Q: An exposed β-strand edge offers backbone groups to pair with, but here aromatic and charged side chains lie close together around it, and a binder has to accommodate both. The target is a jacalin-like lectin domain from Camelineae, and the starting design is a 64-residue minibinder.

Target: MAFRMSRDHADFVAHGGTEWDDGAFVNVKKIKIFHDWAGITLVQFDYIDGTGAIVSGLDHGRVPVEGARAEFWLRDDEYITIVTAFGGYCVRKIEFITNKRTFDFGVEAADPEYFARREAREALTYELPATYGDMGRPIVGFHGKSGIHYLHELGVYFR

Starting binder: MEELKRKVVNGIEVTLLRAVTPRDLAIANYFVRQRDADDPDGRVIDGLFKTGRAARAAYDAATR

How do the two meet?

A: Every structure and outcome here is computed, and none is measured. The binder's fourth strand runs along a target strand, with binder V44, D46 and L48 making backbone hydrogen bonds to target E71, R69 and G67. Each mutant carries swaps in the binder and is compared with the running best, initially the starting design.

Q: Loop residue D39 forms a salt bridge with target R75, V44 rests against target W73, and L48 contacts target F34, G67 and A68. Do D39W, V44W and L48H make a better or a worse binder?

A: A far worse one, by prediction. No reliable bound arrangement emerges. Losing a charge pair, adding bulk and putting a polar ring beside F34 could each contribute.

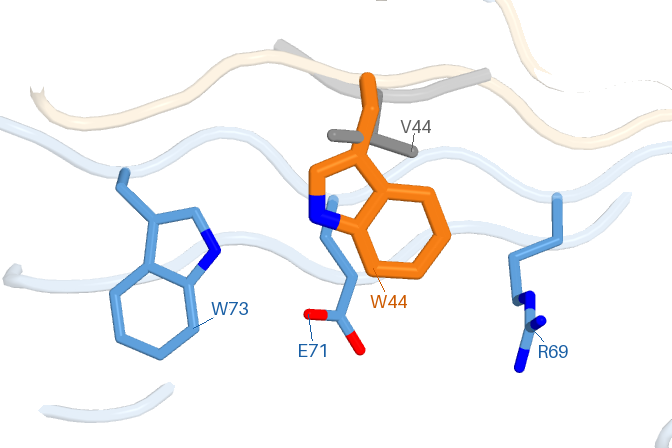
The V44W swap near target R69, E71 and W73, with the old side chain gray, the new one orange and target residues blue. Each close-up shows one of several predicted models, with close polar atoms joined by dashes; some don't hold up in repeat predictions, and the text doesn't count them.

Q: K7, in the binder's first strand, has no consistent contact with the target. Characterise the effect of K7E.

A: Neutral: predicted binding is about the same, and the starting design stays. E7 makes no lasting contact either, which probably explains why reversing the charge matters so little.

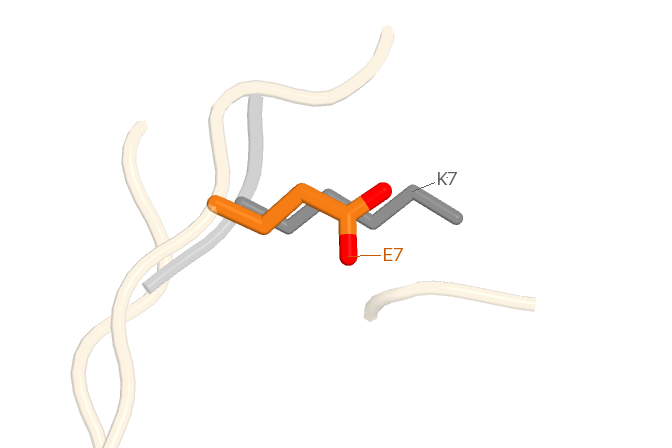
The K7E swap, with no target residue near enough to be drawn.

Q: I45, in the pairing strand, lies against target F105. Would I45M help or hurt?

A: Help, the prediction says, and this becomes the running best. M45 keeps the F105 contact, while binder G42 gains a backbone hydrogen bond with target W73, and binder V44 and L48 gain contacts with target E71 and R69. A flexible hydrophobic chain may let the strand settle differently.

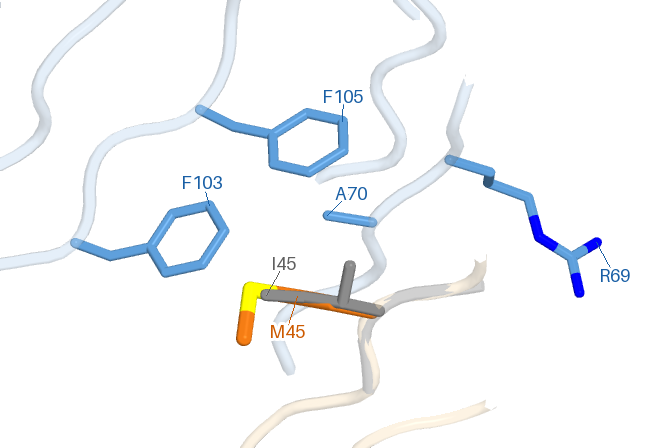
The I45M swap beside target R69, A70, F103 and F105.

Q: The backbone of loop residue G42 bonds to target W73 and R101, R43 lies against target F72 and F103, and M45 meets target F105. Is the binder better or worse with G42N, R43W and M45E?

A: Predicted to be worse. N42 still bonds to both partners, but W43 reaches only F72, and E45 brings a charge against F105. That mismatch is a plausible cause, though this mutant doesn't isolate it.

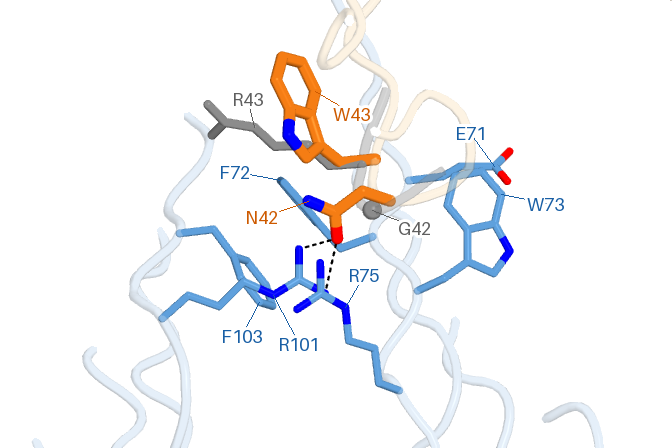
The G42N and R43W swaps near target F72, W73, R101 and F103.

Q: What effect does D39Q have on its own, given the salt bridge from D39 to target R75?

A: Unfavourable: computed binding suffers. Q39 still hydrogen-bonds to R75, but without a negative charge. The arginine appears to favor a charged partner over a merely polar one.

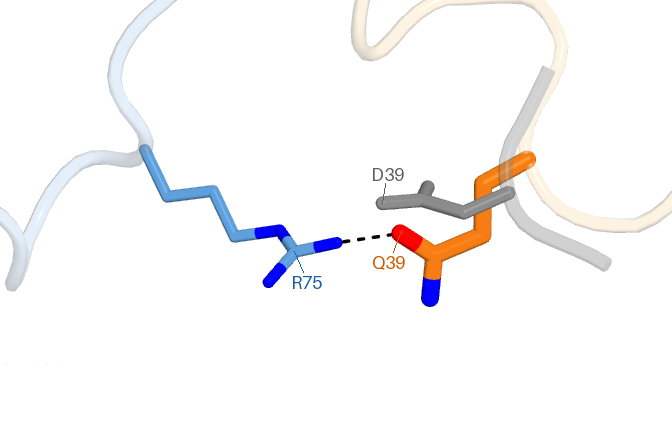
The D39Q swap beside target R75.

Q: Besides D39 at target R75, there is D41, grazing target W73, and G47, in light contact with target G67 and A68. Would D39F, D41V and G47E help or hurt?

A: They are predicted to hurt badly, leaving no dependable model of the complex. The salt bridge cannot form, and glutamate may crowd the paired strands where glycine needs no room, but the causes can't be separated.

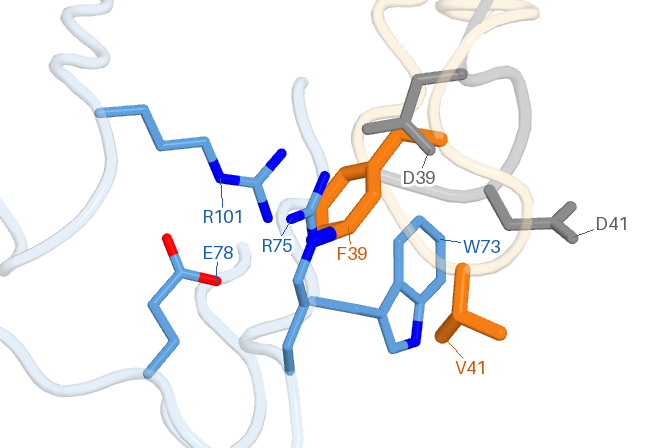
The D39F and D41V swaps near target W73, R75, E78 and R101.

Q: R43 contacts target F72 and F103, D46 forms a salt bridge with target R69, and L48 lies across target F34 and G67 to R69. How do you assess R43Y, D46Y and L48H?

A: As a worse binder, in the prediction. Y43 touches only F72, and Y46 leans on R69 without a charge pair. H48 keeps the leucine's contacts and adds a hydrogen bond to R69, which seemingly doesn't offset the losses.

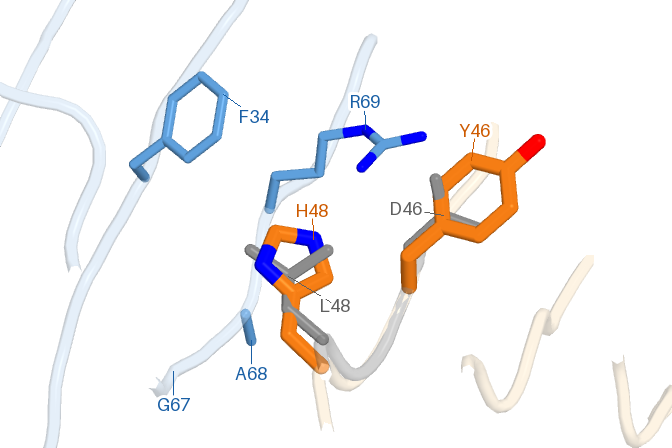
The L48H and D46Y swaps beside target F34, G67, A68 and R69.

Q: Characterise R43P with R64A. R43 sits against target F72 and F103, while binder R64 has no regular partner.

A: Neutral: modelled binding is about unchanged, so the running best stays. P43 touches both phenylalanines, and A64 stays clear of the target. Binder G42 loses its bond to target W73, while the backbone of binder D41 gains one to target R101. Position 43 apparently can do without a positive charge.

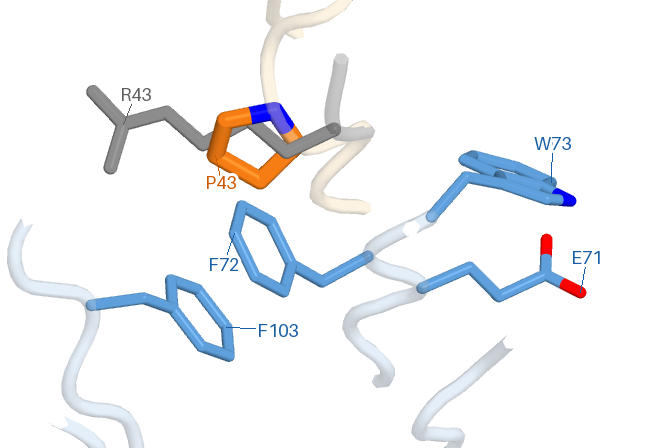
The R43P swap near target E71, F72, W73 and F103.

Q: F31, in the binder's third strand, brushes target R69, V44 contacts target E71 and W73, and loop residue K50 touches target V65. Would F31L, V44I and K50L help or hurt?

A: Hurt, as modelled. L31 and I44 keep the old contacts and L50 adds a backbone hydrogen bond to target E66, but binder R43 loses target F103 and binder L48 loses target R69. These mixed changes give no clear explanation.

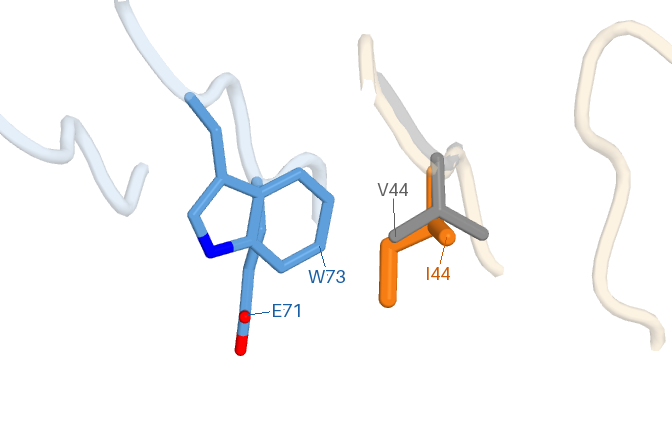
The V44I swap beside target E71 and W73.

Q: D46 holds target R69 through both its backbone and a salt bridge. Does D46E give a better or a worse binder?

A: A far worse one is predicted. E46 keeps both interactions, and binder G42 loses its bond to target W73, but that bond also disappears in the neutral proline mutant. The contacts don't account for so large a drop, although the extra methylene may fit poorly between the paired strands.

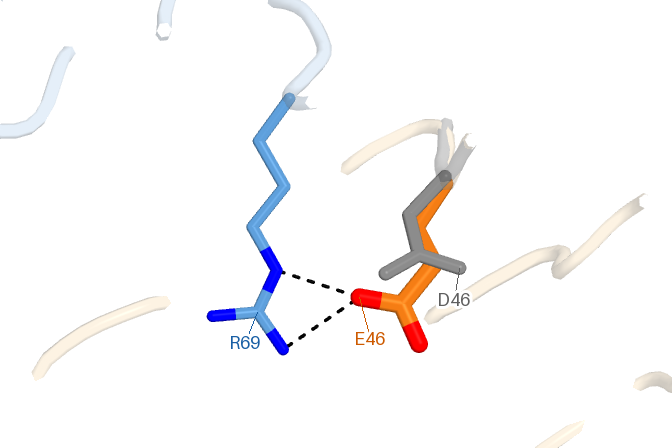
The D46E swap beside target R69.

Q: With M45 resting on target F105, what is the effect of M45E alone?

A: Unfavourable: predicted binding weakens. E45 still touches F105 and the other contacts hold, so the likely cost is taking a carboxylate out of water to face a hydrophobic ring.

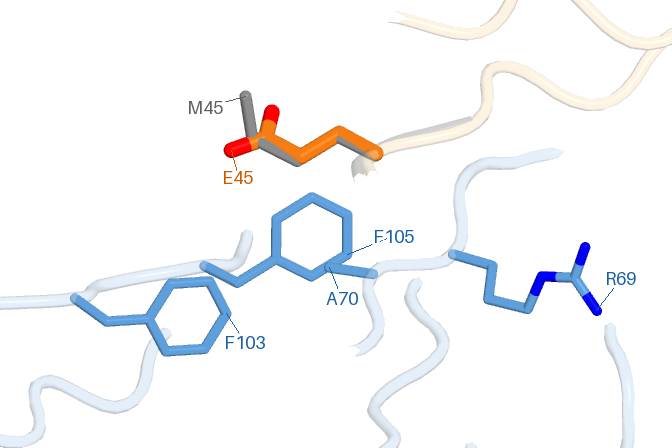
The M45E swap near target R69, A70, F103 and F105.

Q: Helix residue I27 and strand residue L48 both contact target F34, and R43 meets target F72 and F103. Would I27L, R43K and L48V help or hurt?

A: They are expected to hurt severely, and the binder finds no convincing placement. Each swap keeps its chemical class, so shape may be the trouble, perhaps because two of them alter the fit around F34.

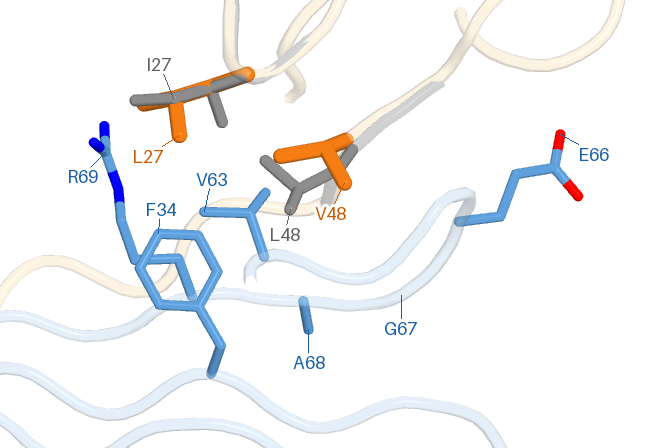
The L48V and I27L swaps in superimposed designs, near target F34, V63 and E66 to R69.

Q: D39 pairs with target R75, V44 lies by target E71 and W73, and L48 covers target F34. Better or worse with D39W, V44Q and L48S?

A: Much worse by computation, with no trustworthy bound structure. The mutant removes a charge pair and makes two hydrophobic side chains polar, which together probably leave too little to anchor the strand.

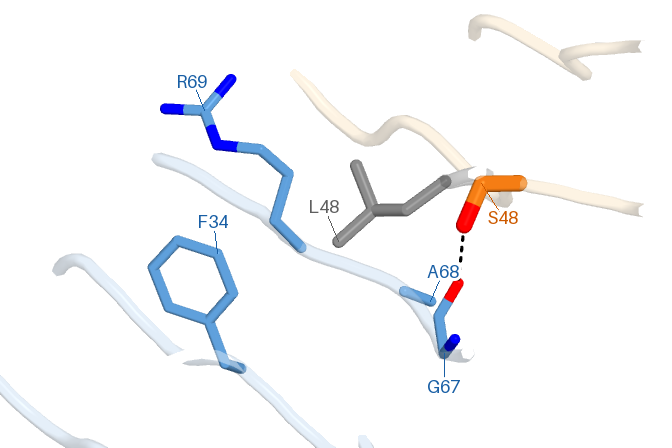
The L48S swap beside target F34, G67, A68 and R69.

Q: V44 contacts target E71 and W73, and M45 contacts target F105. Characterise V44K with M45D.

A: Unfavourable: binding is predicted to suffer. The binder docks differently, with K44 at target A14 and G16, and D45 at target G147 and I148. Two charges presumably suit the original aromatic surroundings poorly.

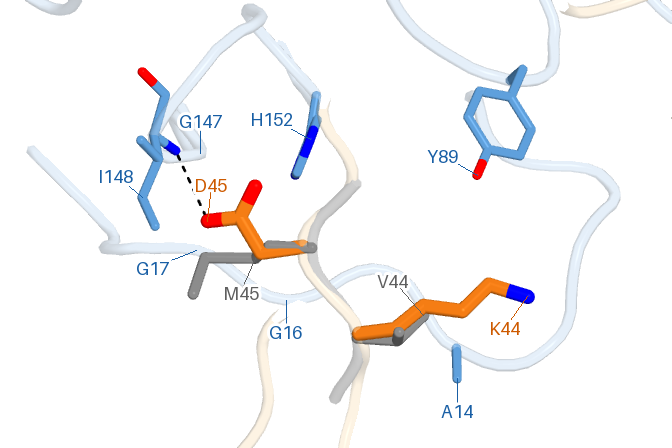
The V44K and M45D swaps in superimposed designs, near target A14, G16, G147 and I148.

Q: Loop residue V20 makes no persistent target contact, and M45 lies against target F105. Would V20T and M45I help or hurt?

A: Help, according to the prediction, and this is the new running best. T20 stays off the target and I45 meets F105, while binder R43 loses target F103. The contacts don't explain the gain. Since position 45 is back where it began, T20 may act indirectly, or the predictions may simply vary; either hydrophobic residue seems to serve at 45.

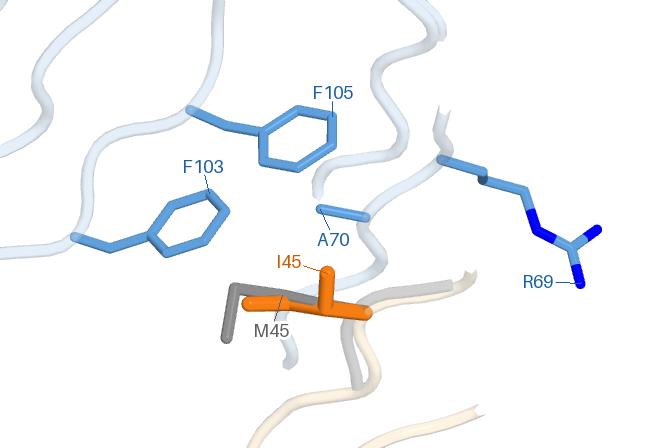
The M45I swap near target R69, A70, F103 and F105.

Q: K7 is away from the interface, D41 only skims target W73, and R43 now touches just target F72. Do K7E, D41Y and R43P make a better or a worse binder?

A: A better one, as computed, and it becomes the running best. Y41 spreads over target W73, L74 and R75, and its backbone bonds to target R101. P43 reaches both F72 and F103, while E7 remains uninvolved. K7E and R43P appear earlier in neutral mutants, so the broad tyrosine ring is the likeliest contributor, though it is never tested alone.

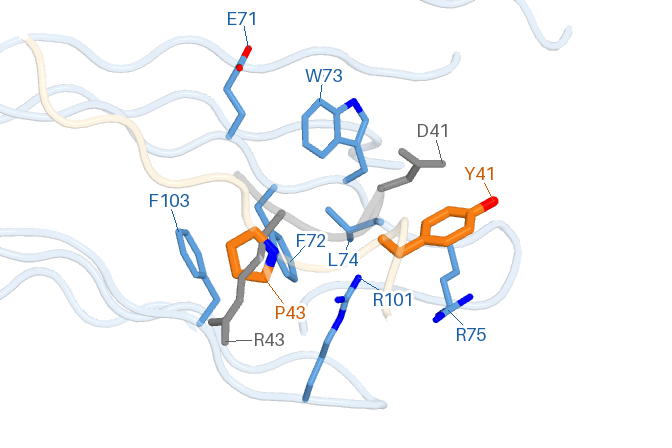
The R43P and D41Y swaps near target F72, W73, L74, R75, R101 and F103.

Q: I27 contacts target F34 and V63, F31 lightly meets target R69, and L48 lies on target F34, G67 and A68. What is the effect of I27V, F31H and L48M?

A: Unfavourable: modelled binding declines. V27 no longer reaches V63, H31 stays marginal, and M48 keeps the leucine's contacts and adds target P64. A looser fit around F34 and V63 is one possible reason.

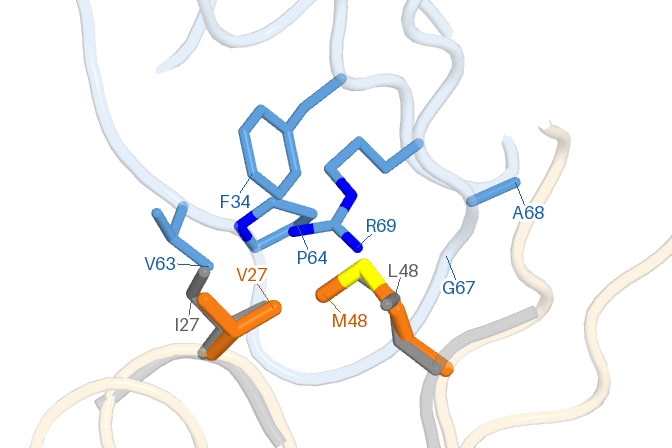
The L48M and I27V swaps near target F34, V63, P64 and G67 to R69.

Q: Which design is best overall?

A: The one carrying K7E, V20T, D41Y and R43P. It is predicted to bind far better than the starting design, with a confidently modelled interface.

Final binder: MEELKREVVNGIEVTLLRATTPRDLAIANYFVRQRDADDPYGPVIDGLFKTGRAARAAYDAATR

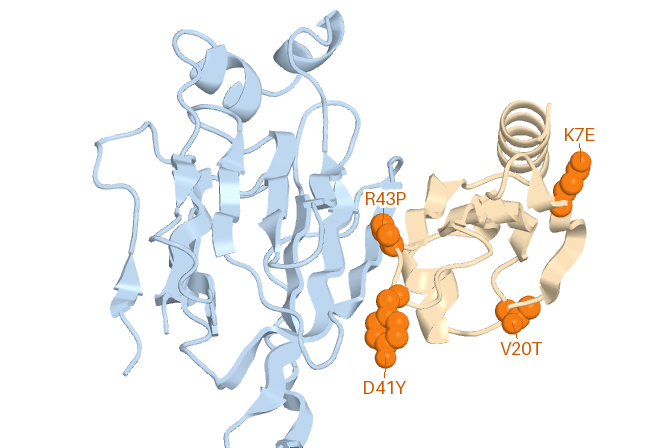
The final complex, with the target pale blue, the binder pale orange and side chains that differ from the start as orange spheres.

Q: What does this target want from a binder?

A: The predictions favor a strand whose positions 44, 46 and 48 pair with the backbone of target E71, R69 and G67. Around it they favor hydrophobic side chains: valine at 44 against target W73, isoleucine or methionine at 45 against target F105, and I27 and L48 around target F34. In the preceding loop, the best design has tyrosine at 41 across target W73 to R75 and proline at 43 against target F72 and F103. Aspartates at 39 and 46 answer target R75 and R69.

The predictions argue against removing the charge at 39, lengthening the acid at 46 or placing a charge at 45. Every mutant that alters 44 or 48 also fares worse, though always alongside other swaps, so those positions call for caution.